Interviewer: The target is a Dopa 4,5-dioxygenase family protein from Bacteriovoracales: MNITVLDYHVHLYYDENSIEFAKDLAHRCKEKFPIEIWHFHEKFVGPHPMWSVQLSVQTADFGRVFEWITLNHKHLIVFTHPNTGDDLLDHTDHAIWLGKSLDLNIDIFKKA

The starting antibody, numbered sequentially along each chain: VH: QVQLVQSGAEVKKPGASVKVSCKASGYPFTLKDVSWVRQAPGQGLEWMGVIWEFGNTDYAQKLQGRVTMTTDTSTSTAYMELRSLRSDDTAVYYCARQSATSLDVWGQGTTVTVSS VL: DIQMTQSPSSLSASVGDRVTITCRASEDIYYDLSWYQQKPGKAPKLLIYAASKLATGVPSRFSGSGSGTDFTLTISSLQPEDFATYYCQQGIYLPTFGQGTKLEIK

Folding the sequences together gives this model.
Amino acid sequence: MNITVLDYHVHLYYDENSIEFAKDLAHRCKEKFPIEIWHFHEKFVGPHPMWSVQLSVQTADFGRVFEWITLNHKHLIVFTHPNTGDDLLDHTDHAIWLGKSLDLNIDIFKKA
Amino acid sequence: QVQLVQSGAEVKKPGASVKVSCKASGYPFTLKDVSWVRQAPGQGLEWMGVIWEFGNTDYAQKLQGRVTMTTDTSTSTAYMELRSLRSDDTAVYYCARQSATSLDVWGQGTTVTVSS
Amino acid sequence: DIQMTQSPSSLSASVGDRVTITCRASEDIYYDLSWYQQKPGKAPKLLIYAASKLATGVPSRFSGSGSGTDFTLTISSLQPEDFATYYCQQGIYLPTFGQGTKLEIK
């Protein structure tokens, strides 16, 4: 049975003091790899318990991109997951954390 | 591919409200991350706001308090409601799919005319 | 808000000309700059994203360059169908558009 990974989402977490480092890290990553950088949120959005930005990474590039991020994220918490179309599993069983893990607001993926 | 189809033209009086719909179609997408942009006659593009995948919104400061953006995921439809209309709200209103930092798919536009 | 300033506001050129339109951001926006083409009576169409990457189906005569605060859209050999208004847009923060550049073909 094939589960298709459409791409990977790498979320850089930051606050008022670390957002400039997160911008720099994301753009240095984009200079080296063909990633997409989304909006730098300055409020909590979706399941994320901190301010965050999403980097979208193609499956073919993920190994090298994630290696680079792992070696360069310094003090940032990084939450990474595949995009399989199953939001609940992608944010639970498929979660990858750098730095430390945080409690995501996953109730938004559970429908009544 | 993804297509965005908007509701038809509207003529409104000052003080009224307008609600424009934007229906997405295209396999296998659901409608997520939608921006709204308007263009007054002879003028440039003005970003109005965005509704993100999980329902959070950001609105242009100029429109805070007068605009509401929503989605209905069961019908893949986004809505933009602008209240307390003024004559300078006369414009073509576009919905557009947000893709990272750019707007890659646009609706055909909805003309809203506000006149006494 | 980040202000985006395009130059020139309008220009006329002949078929086959090389045309250059510039866009300046009021703050560093890195590479997060998009270009759109809008023909009269139609919705805008994405041409360039991430400062230099061509959107799907866009002819190769269009190219984008720049980073930081200064960006350029170039049409290497102008065609009759390139008559349009061109807009730049930043998206690193809440989106803002340039005021537009109207390109008229002689």
């Amino acid at each position: 049975m094939n589960i298709t990974v459409l791409d990977y989402h790498v979320h850089l977490y930051y606050d008022e003091n670390s957002i400039e480092f997160a911008k720099d890290l994301a753009h240095r990553c984009k200079e080296k790899f063909p990633i997409e950088i989304w909006h730098f949120h300055e409020k909590f959005v979706g399941p994320h318990p901190m301010w965050s930005v999403q980097l979208s990474v193609q499956t073919a590039d993920f190994g090298r991109v994630f290696e680079w991020i792992t070696l360069n994220h310094k003090h940032l918490i990084v939450f990474t997951h595949p995009n399989t179309g199953d939001d609940l599993l992608d944010h639970t069983d498929h979660a990858i954390w750098l730095g430390k893990s945080l409690d995501l607001n996953i109730d938004i993926f559970k429908k009544a | 591919q993804v297509q965005l189809v908007q509701s038809g033209a509207e003529v409104k009086k000052p003080g009224a409200s307008v609600k424009v719909s934007c229906k997405a179609s295209g396999y296998p997408f659901t409608l997520k991350d939608v921006s709204w942009v308007r263009q007054a006659p002879g003028q440039g593009l003005e970003w109005m706001g965005v509704i993100w995948e999980f329902g959070n919104t950001d609105y242009a400061q100029k429109l805070q308090g007068r605009v509401t953006m929503t989605t209905d995921t069961s019908t893949s439809t986004a809505y933009m409601e602008l209240r307390s209309l003024r004559s300078d709200d006369t414009a073509v209103y576009y919905c557009a799919r947000q893709s990272a930092t750019s707007l890659d798919v646009w609706g055909q536009g909805t003309t809203v005319t506000v006149s006494s | 808000d980040i202000q985006m300033t395009q130059s020139p506001s309008s220009l006329s050129a002949s078929v086959g000309d090389r045309v250059t339109i510039t866009c300046r951001a009021s703050e560093d926006i890195y590479y997060d700059l998009s270009w759109y083409q809008q023909k009269p009576g139609k919705a805008p169409k994405l041409l360039i994203y991430a400062a230099s990457k061509l959107a799907t189906g866009v002819p190769s005569r269009f190219s984008g360059s720049g980073s930081g605060t200064d960006f350029t859209l170039t049409i290497s050999s102008l065609q009759p169908e390139d008559f349009a208004t061109y807009y730049c847009q930043q998206g690193i923060y809440l989106p803002t558009f340039g005021q537009g550049t109207k390109l008229e073909i002689k």

Designer: Every structure and binding verdict here comes from computation, not measurement.

Interviewer: The first round is heavy N56D, in CDR-H2. The asparagine packs on target Val45 and hydrogen-bonds to the Gly46 backbone. What happens?

Designer: Computed binding goes up sharply, making this the reference. Aspartate keeps both interactions, and heavy Phe54 gains contact with target Asp87. So small a contact change hardly explains the gain.

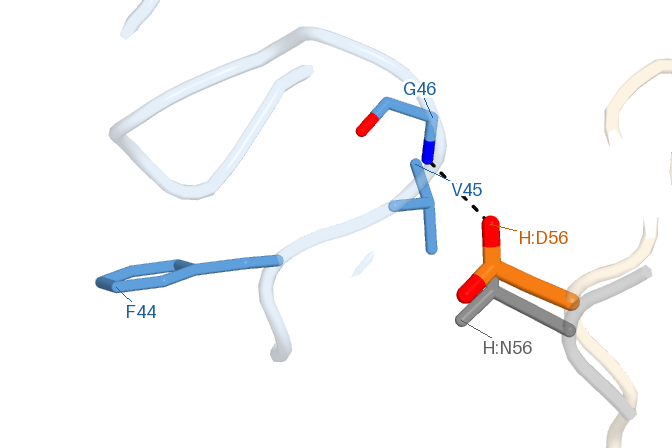
Heavy N56D beside target Val45 and Gly46, with old side chains gray, new ones orange and target residues blue. Dashes in these pictures mark polar contacts in a single prediction; the discussion ignores those that don't recur across predictions.

Interviewer: Next come heavy D33E and S99K with light Y31I and D32E. Heavy Asp33 rests on target Trp38, and heavy Ser99 grazes Glu36 and Trp38. Light Tyr31 brushes target Glu31, while light Asp32 hydrogen-bonds to His27.

Designer: The set is predicted to be advantageous and carries forward. Heavy Glu33 stays on target Trp38, and heavy Lys99 forms a salt bridge with Glu36. Light Ile31 packs on target Lys30, while light Glu32 bridges to that lysine and both packs on and hydrogen-bonds to His27. Longer charged side chains plausibly reach their partners better, though no replacement is isolated.

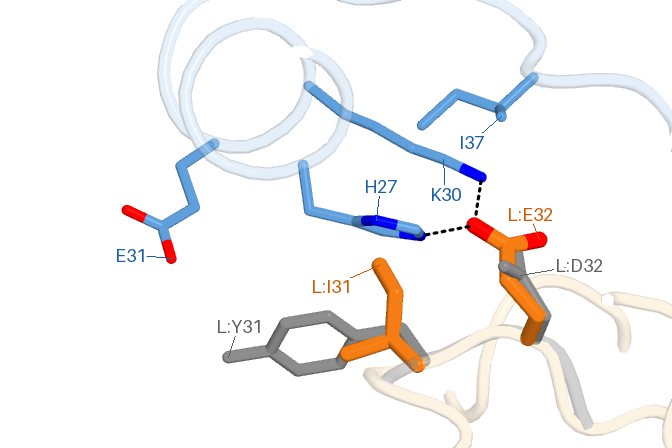
Light D32E and Y31I with target His27, Lys30 and Glu31.

Interviewer: Heavy Glu53 sits near a like charge, target Asp87. What does E53R do?

Designer: It scores level with the reference, which stays. The arginine only skims target His9, and the light Ile92 backbone gains a hydrogen bond to His39. The apparent repulsion probably costs little.

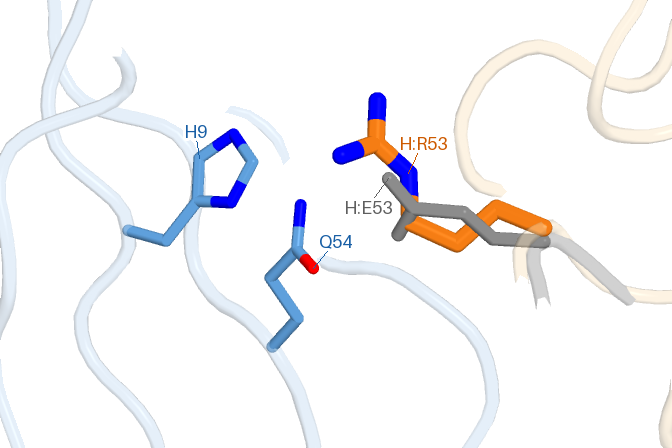
Heavy E53R with target His9 and Gln54.

Interviewer: Now heavy E53V, F54L, T57G and A100S. Besides that same glutamate, this replaces Phe54, nestled against target Gly46, Pro47, Asp87, Ile108 and Phe109; Thr57, whose backbone bonds to target Lys43; and Ala100, on target Glu36 and Trp38.

Designer: It is far less likely to bind, by the model, and is dropped. Heavy Leu54 retains only target Phe109, and heavy Gly57 loses the hydrogen bond. Heavy Asp56 also leaves its partners, although heavy Ser100 finds the target Ile37 backbone. I suspect leucine cannot fill the space the ring occupies, loosening CDR-H2.

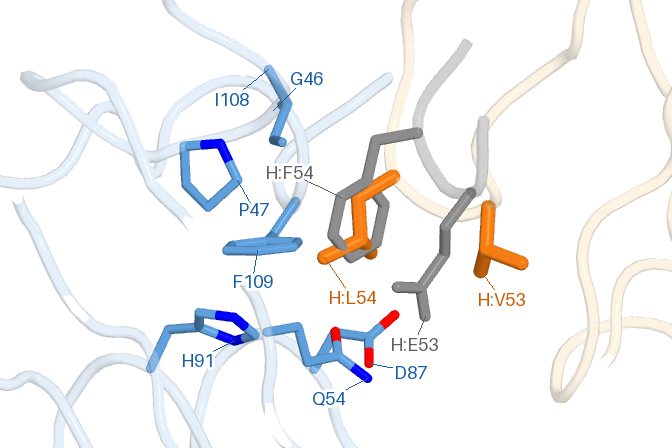
Heavy F54L and E53V near target Pro47, Asp87, Ile108 and Phe109.

Interviewer: What about heavy E33Y with light Y30R, E32L and L94I? Heavy Glu33 touches target Trp38. In the light chain, Tyr30 lies on target Lys23 and His27, Glu32 holds His27 and Lys30, and Leu94 meets His39.

Designer: That scores far below the reference, and the model cannot place the antibody reliably. Removing an acid and adding arginine beside the target's lysines may be responsible, but that is conjecture.

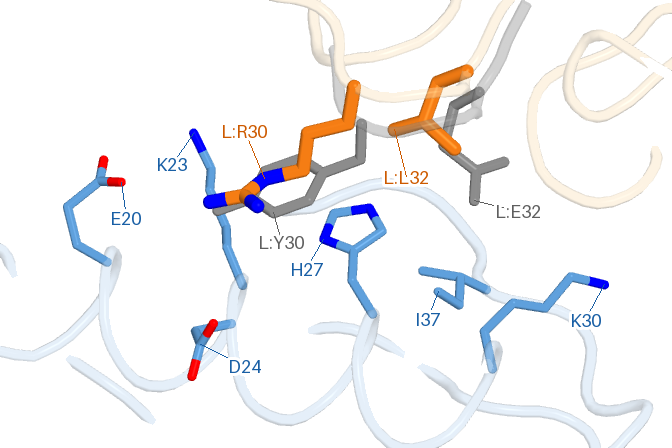
Light Y30R and E32L near target Lys23, His27 and Lys30.

Interviewer: Then heavy E53G and D56E with light E32R and Y93L. Heavy Glu53 neighbors target Asp87, and heavy Asp56 holds Val45 and Gly46. Light Glu32 engages target His27 and Lys30, and light Tyr93 hydrogen-bonds to Lys23.

Designer: Computed binding goes down steeply, with no dependable binding arrangement, so the reference stands. Light Arg32 would face target Lys30 with a matching charge, one plausible cause among these replacements.

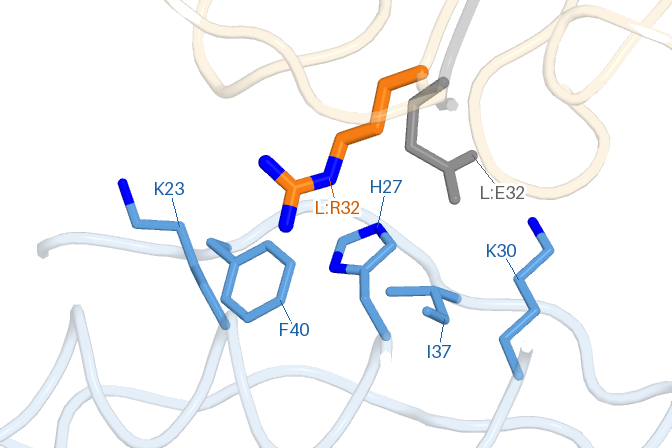
Light E32R laid onto the earlier pose, near target His27 and Lys30.

Interviewer: Heavy Thr101, in CDR-H3, lightly touches target Ile37 and Trp38. Light Ile92, in CDR-L3, packs on target Phe40. How do T101V and I92L fare?

Designer: The pair is more likely to bind, by the model, and becomes the reference. Heavy Val101 settles on target Trp38, light Leu92 keeps Phe40, and light Tyr30 adds Asp24. Trading threonine's hydroxyl for a methyl should suit an aromatic neighbor, though either replacement could be responsible.

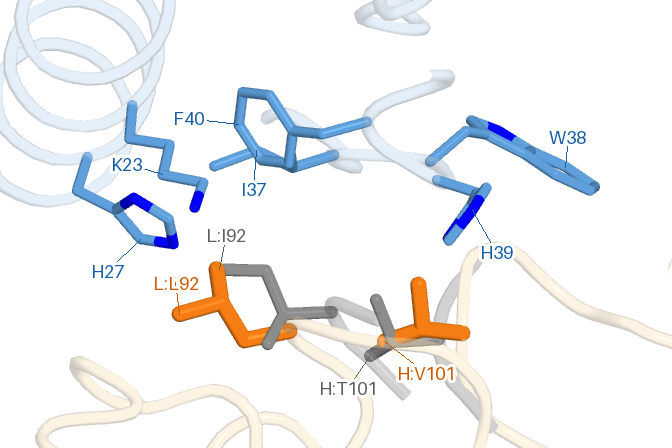
Light I92L and heavy T101V with target Trp38 and Phe40.

Interviewer: And light I31Y with E32Q? Both old residues contact target Lys30, and the glutamate also holds His27.

Designer: These are predicted to be damaging and are not kept. Light Tyr31 turns to target Glu31, and light Gln32 to the Ile37 backbone. Their new hydrogen bonds apparently fail to make up for leaving the target's helix at His27 and Lys30; neutral glutamine cannot form the salt bridge.

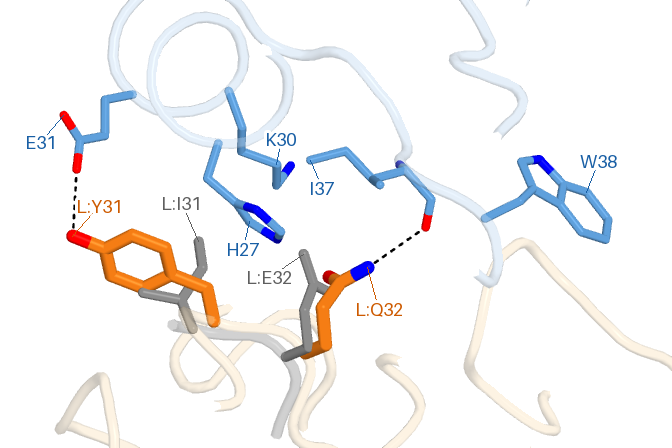
Light E32Q and I31Y with target His27, Lys30, Glu31 and Ile37.

Interviewer: Take heavy T57W and D58W with light Y30L and L92N. Heavy Thr57 bonds through its backbone to target Lys43, which also pairs with heavy Asp58. Light Tyr30 covers target Lys23, Asp24 and His27, and light Leu92 meets Phe40.

Designer: The variant falls far below the reference. Heavy Trp57 keeps the backbone bond, but heavy Trp58 merely packs on target Lys43. Light Leu30 grazes target Lys23, light Asn92 leaves Phe40 to bond with Lys23, and light Glu32 loses its salt bridge. Lost charge pairing and nonpolar packing probably both contribute.

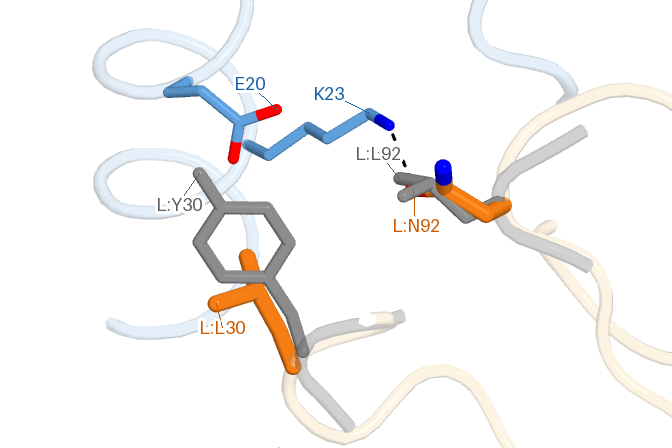
Light Y30L and L92N near target Glu20 and Lys23, with the old binder laid onto the new pose.

Interviewer: What of heavy D56M and light L94S? The aspartate contacts target Val45 and Gly46, and the leucine packs on His39.

Designer: The model finds this much less likely to bind, so we keep the reference. Heavy Met56 packs on target Lys43 and Val45 but lacks the Gly46 hydrogen bond, while light Ser94 scarcely reaches His39. Methionine seems a poor polar partner, and serine too small.

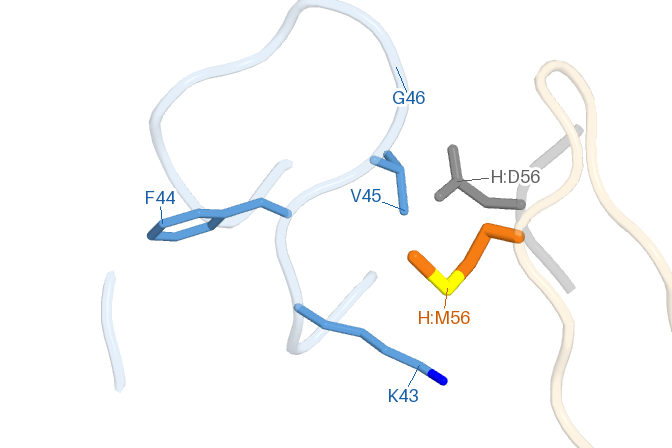
Heavy D56M with target Lys43, Val45 and Gly46.

Interviewer: Now heavy E33D, K99S and V101T, plus light E32Y. Heavy Glu33 and Val101 flank target Trp38, heavy Lys99 pairs with Glu36, and light Glu32 holds His27 and Lys30.

Designer: Computed binding goes down a long way, and the set is discarded. The restored heavy residues only brush target Trp38. Light Tyr32 keeps target His27, but the Glu36 and Lys30 salt bridges vanish, suggesting these charge pairs and the tryptophan packing matter collectively.

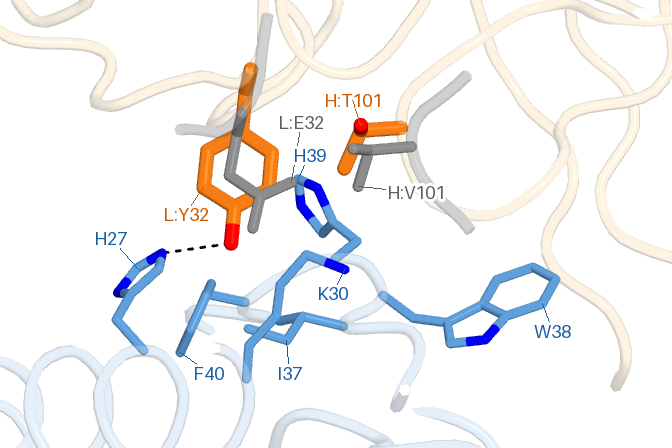
Light E32Y and heavy V101T with target His27, Lys30 and Trp38.

Interviewer: What does light Y30L do alone, replacing the ring on target Lys23, Asp24 and His27?

Designer: It is predicted to be tolerated, without displacing the reference. Leucine keeps only target His27, so the ring's wider reach looks dispensable. The earlier loss involving Y30L probably depended on its companions.

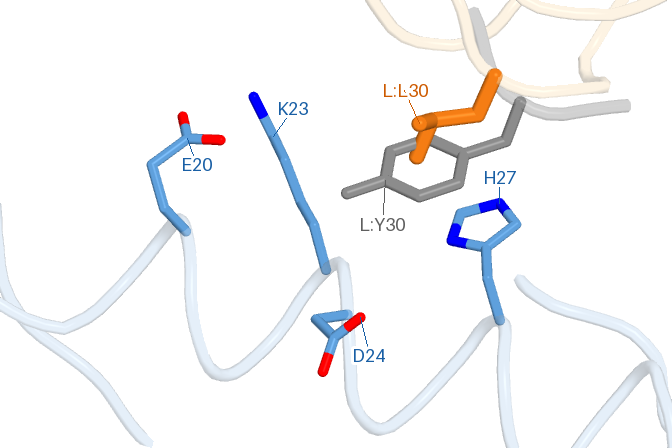
Light Y30L with target Lys23, Asp24 and His27.

Interviewer: Next, heavy D58V and light Y93L. The aspartate pairs with target Lys43, and the tyrosine now just grazes Lys23 and His39.

Designer: This scores below the reference and is set aside. Heavy Val58 packs on target Lys43 without a salt bridge. Target His39 gains hydrogen bonds, including one from the light Leu93 backbone, but loses light Leu94. As with tryptophan at heavy 58, the missing charge is a likely cost.

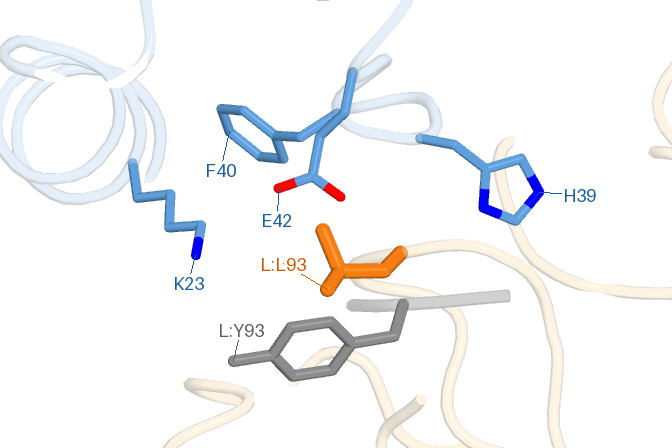
Light Y93L with target Lys23 and His39.

Interviewer: Consider heavy E33P, F54L and K99R with light L92K. Heavy Glu33 touches target Trp38, heavy Phe54 spans the patch around Pro47 and Phe109, and heavy Lys99 pairs with Glu36. Light Leu92 sits on target Phe40.

Designer: The combination is predicted to be severely damaging and goes no further. Heavy Pro33 and Arg99 preserve their partners, but heavy Leu54 again keeps only target Phe109, and light Lys92 abandons Phe40. Those packing losses are the likelier causes.

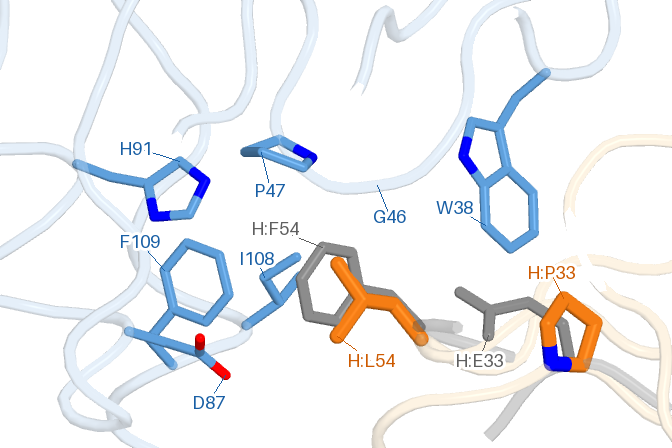
Heavy F54L and E33P with target Trp38, Pro47 and Phe109.

Interviewer: How about light Y93T, where tyrosine skims target Lys23 and His39?

Designer: Computed binding holds steady, and the reference is unchanged. Threonine just brushes target His39, so the ring seems to contribute little.

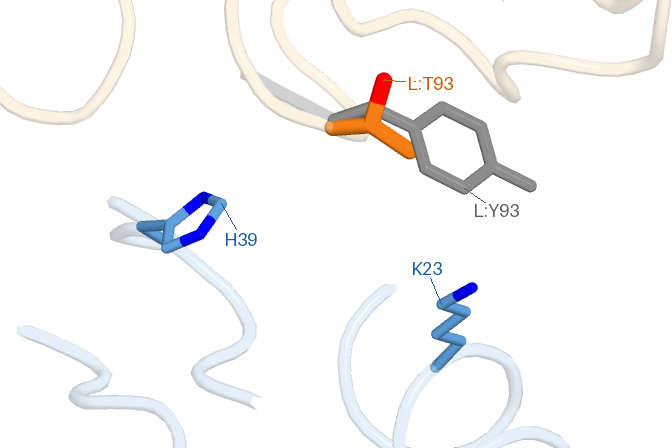
Light Y93T with target Lys23 and His39.

Interviewer: And light Y93F, at that same lightly touching position?

Designer: It too scores about even and is not adopted. Phenylalanine makes the same faint contacts, suggesting the hydroxyl is also dispensable.

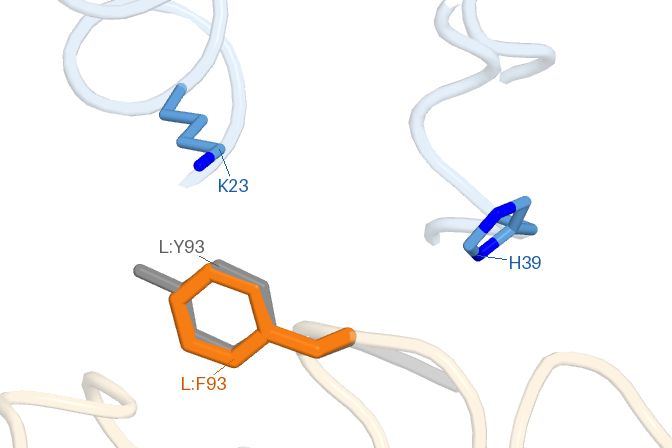
Light Y93F with target Lys23 and His39.

Interviewer: What about light Y30K and L92R? The tyrosine covers target Lys23, Asp24 and His27, and the leucine packs on Phe40.

Designer: By the model, this is far less likely to bind. Light Lys30 finds no stable partner. Light Arg92 pairs with target Glu20 but leaves Phe40 and approaches the positive Lys23. The new salt bridge apparently cannot offset repulsion and lost packing.

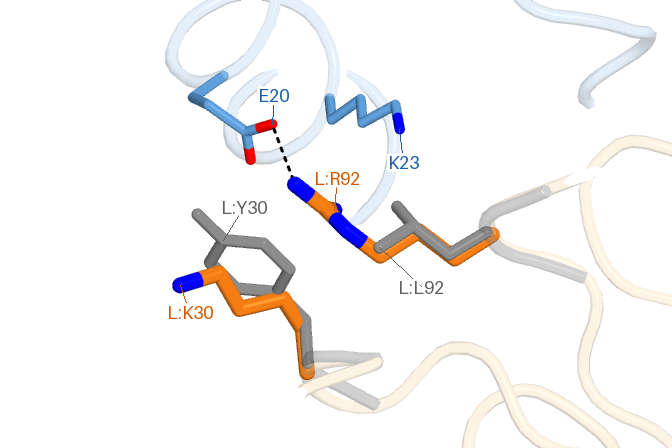
Light Y30K and L92R near target Glu20 and Lys23, with the old binder laid onto the new pose.

Interviewer: Which design comes out best?

Designer: The reference carrying heavy D33E, N56D, S99K and T101V with light Y31I, D32E and I92L. It scores far above the start, with a confidently predicted interface: VH: QVQLVQSGAEVKKPGASVKVSCKASGYPFTLKEVSWVRQAPGQGLEWMGVIWEFGDTDYAQKLQGRVTMTTDTSTSTAYMELRSLRSDDTAVYYCARQKAVSLDVWGQGTTVTVSS VL: DIQMTQSPSSLSASVGDRVTITCRASEDIYIELSWYQQKPGKAPKLLIYAASKLATGVPSRFSGSGSGTDFTLTISSLQPEDFATYYCQQGLYLPTFGQGTKLEIK

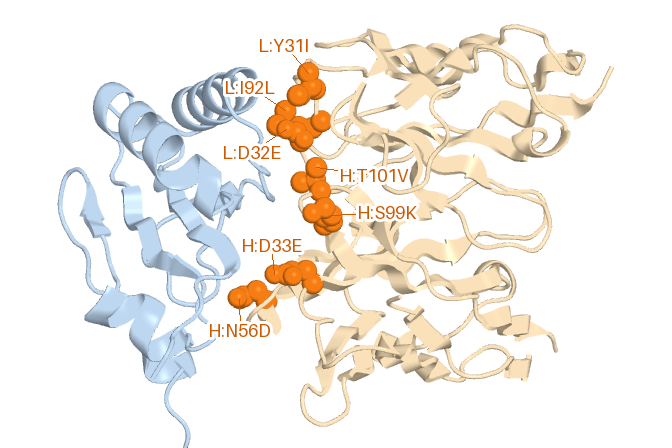
The final complex, target pale blue and binder pale orange, with side chains that differ from the start as orange spheres.

Interviewer: So what does this target want?

Designer: The predictions favor complementary charges: light Glu32 for target Lys30 and His27, heavy Asp58 for target Lys43, and heavy Lys99 for target Glu36. They favor aspartate at heavy 56, against the target Gly46 backbone, the one gain traced to a single replacement.

They also favor close packing: aromatic heavy Phe54 by target Pro47 and Phe109, heavy Val101 on Trp38, heavy Trp52 and light Leu94 on His39, and light Leu92 on Phe40. Heavy 53 and light 30 and 93 allow some variation.

On evidence from combined replacements, the predictions argue against shrinking heavy Phe54, removing the paired charges, or putting positive side chains at light 30, 32 or 92, near the target's Lys23 and Lys30.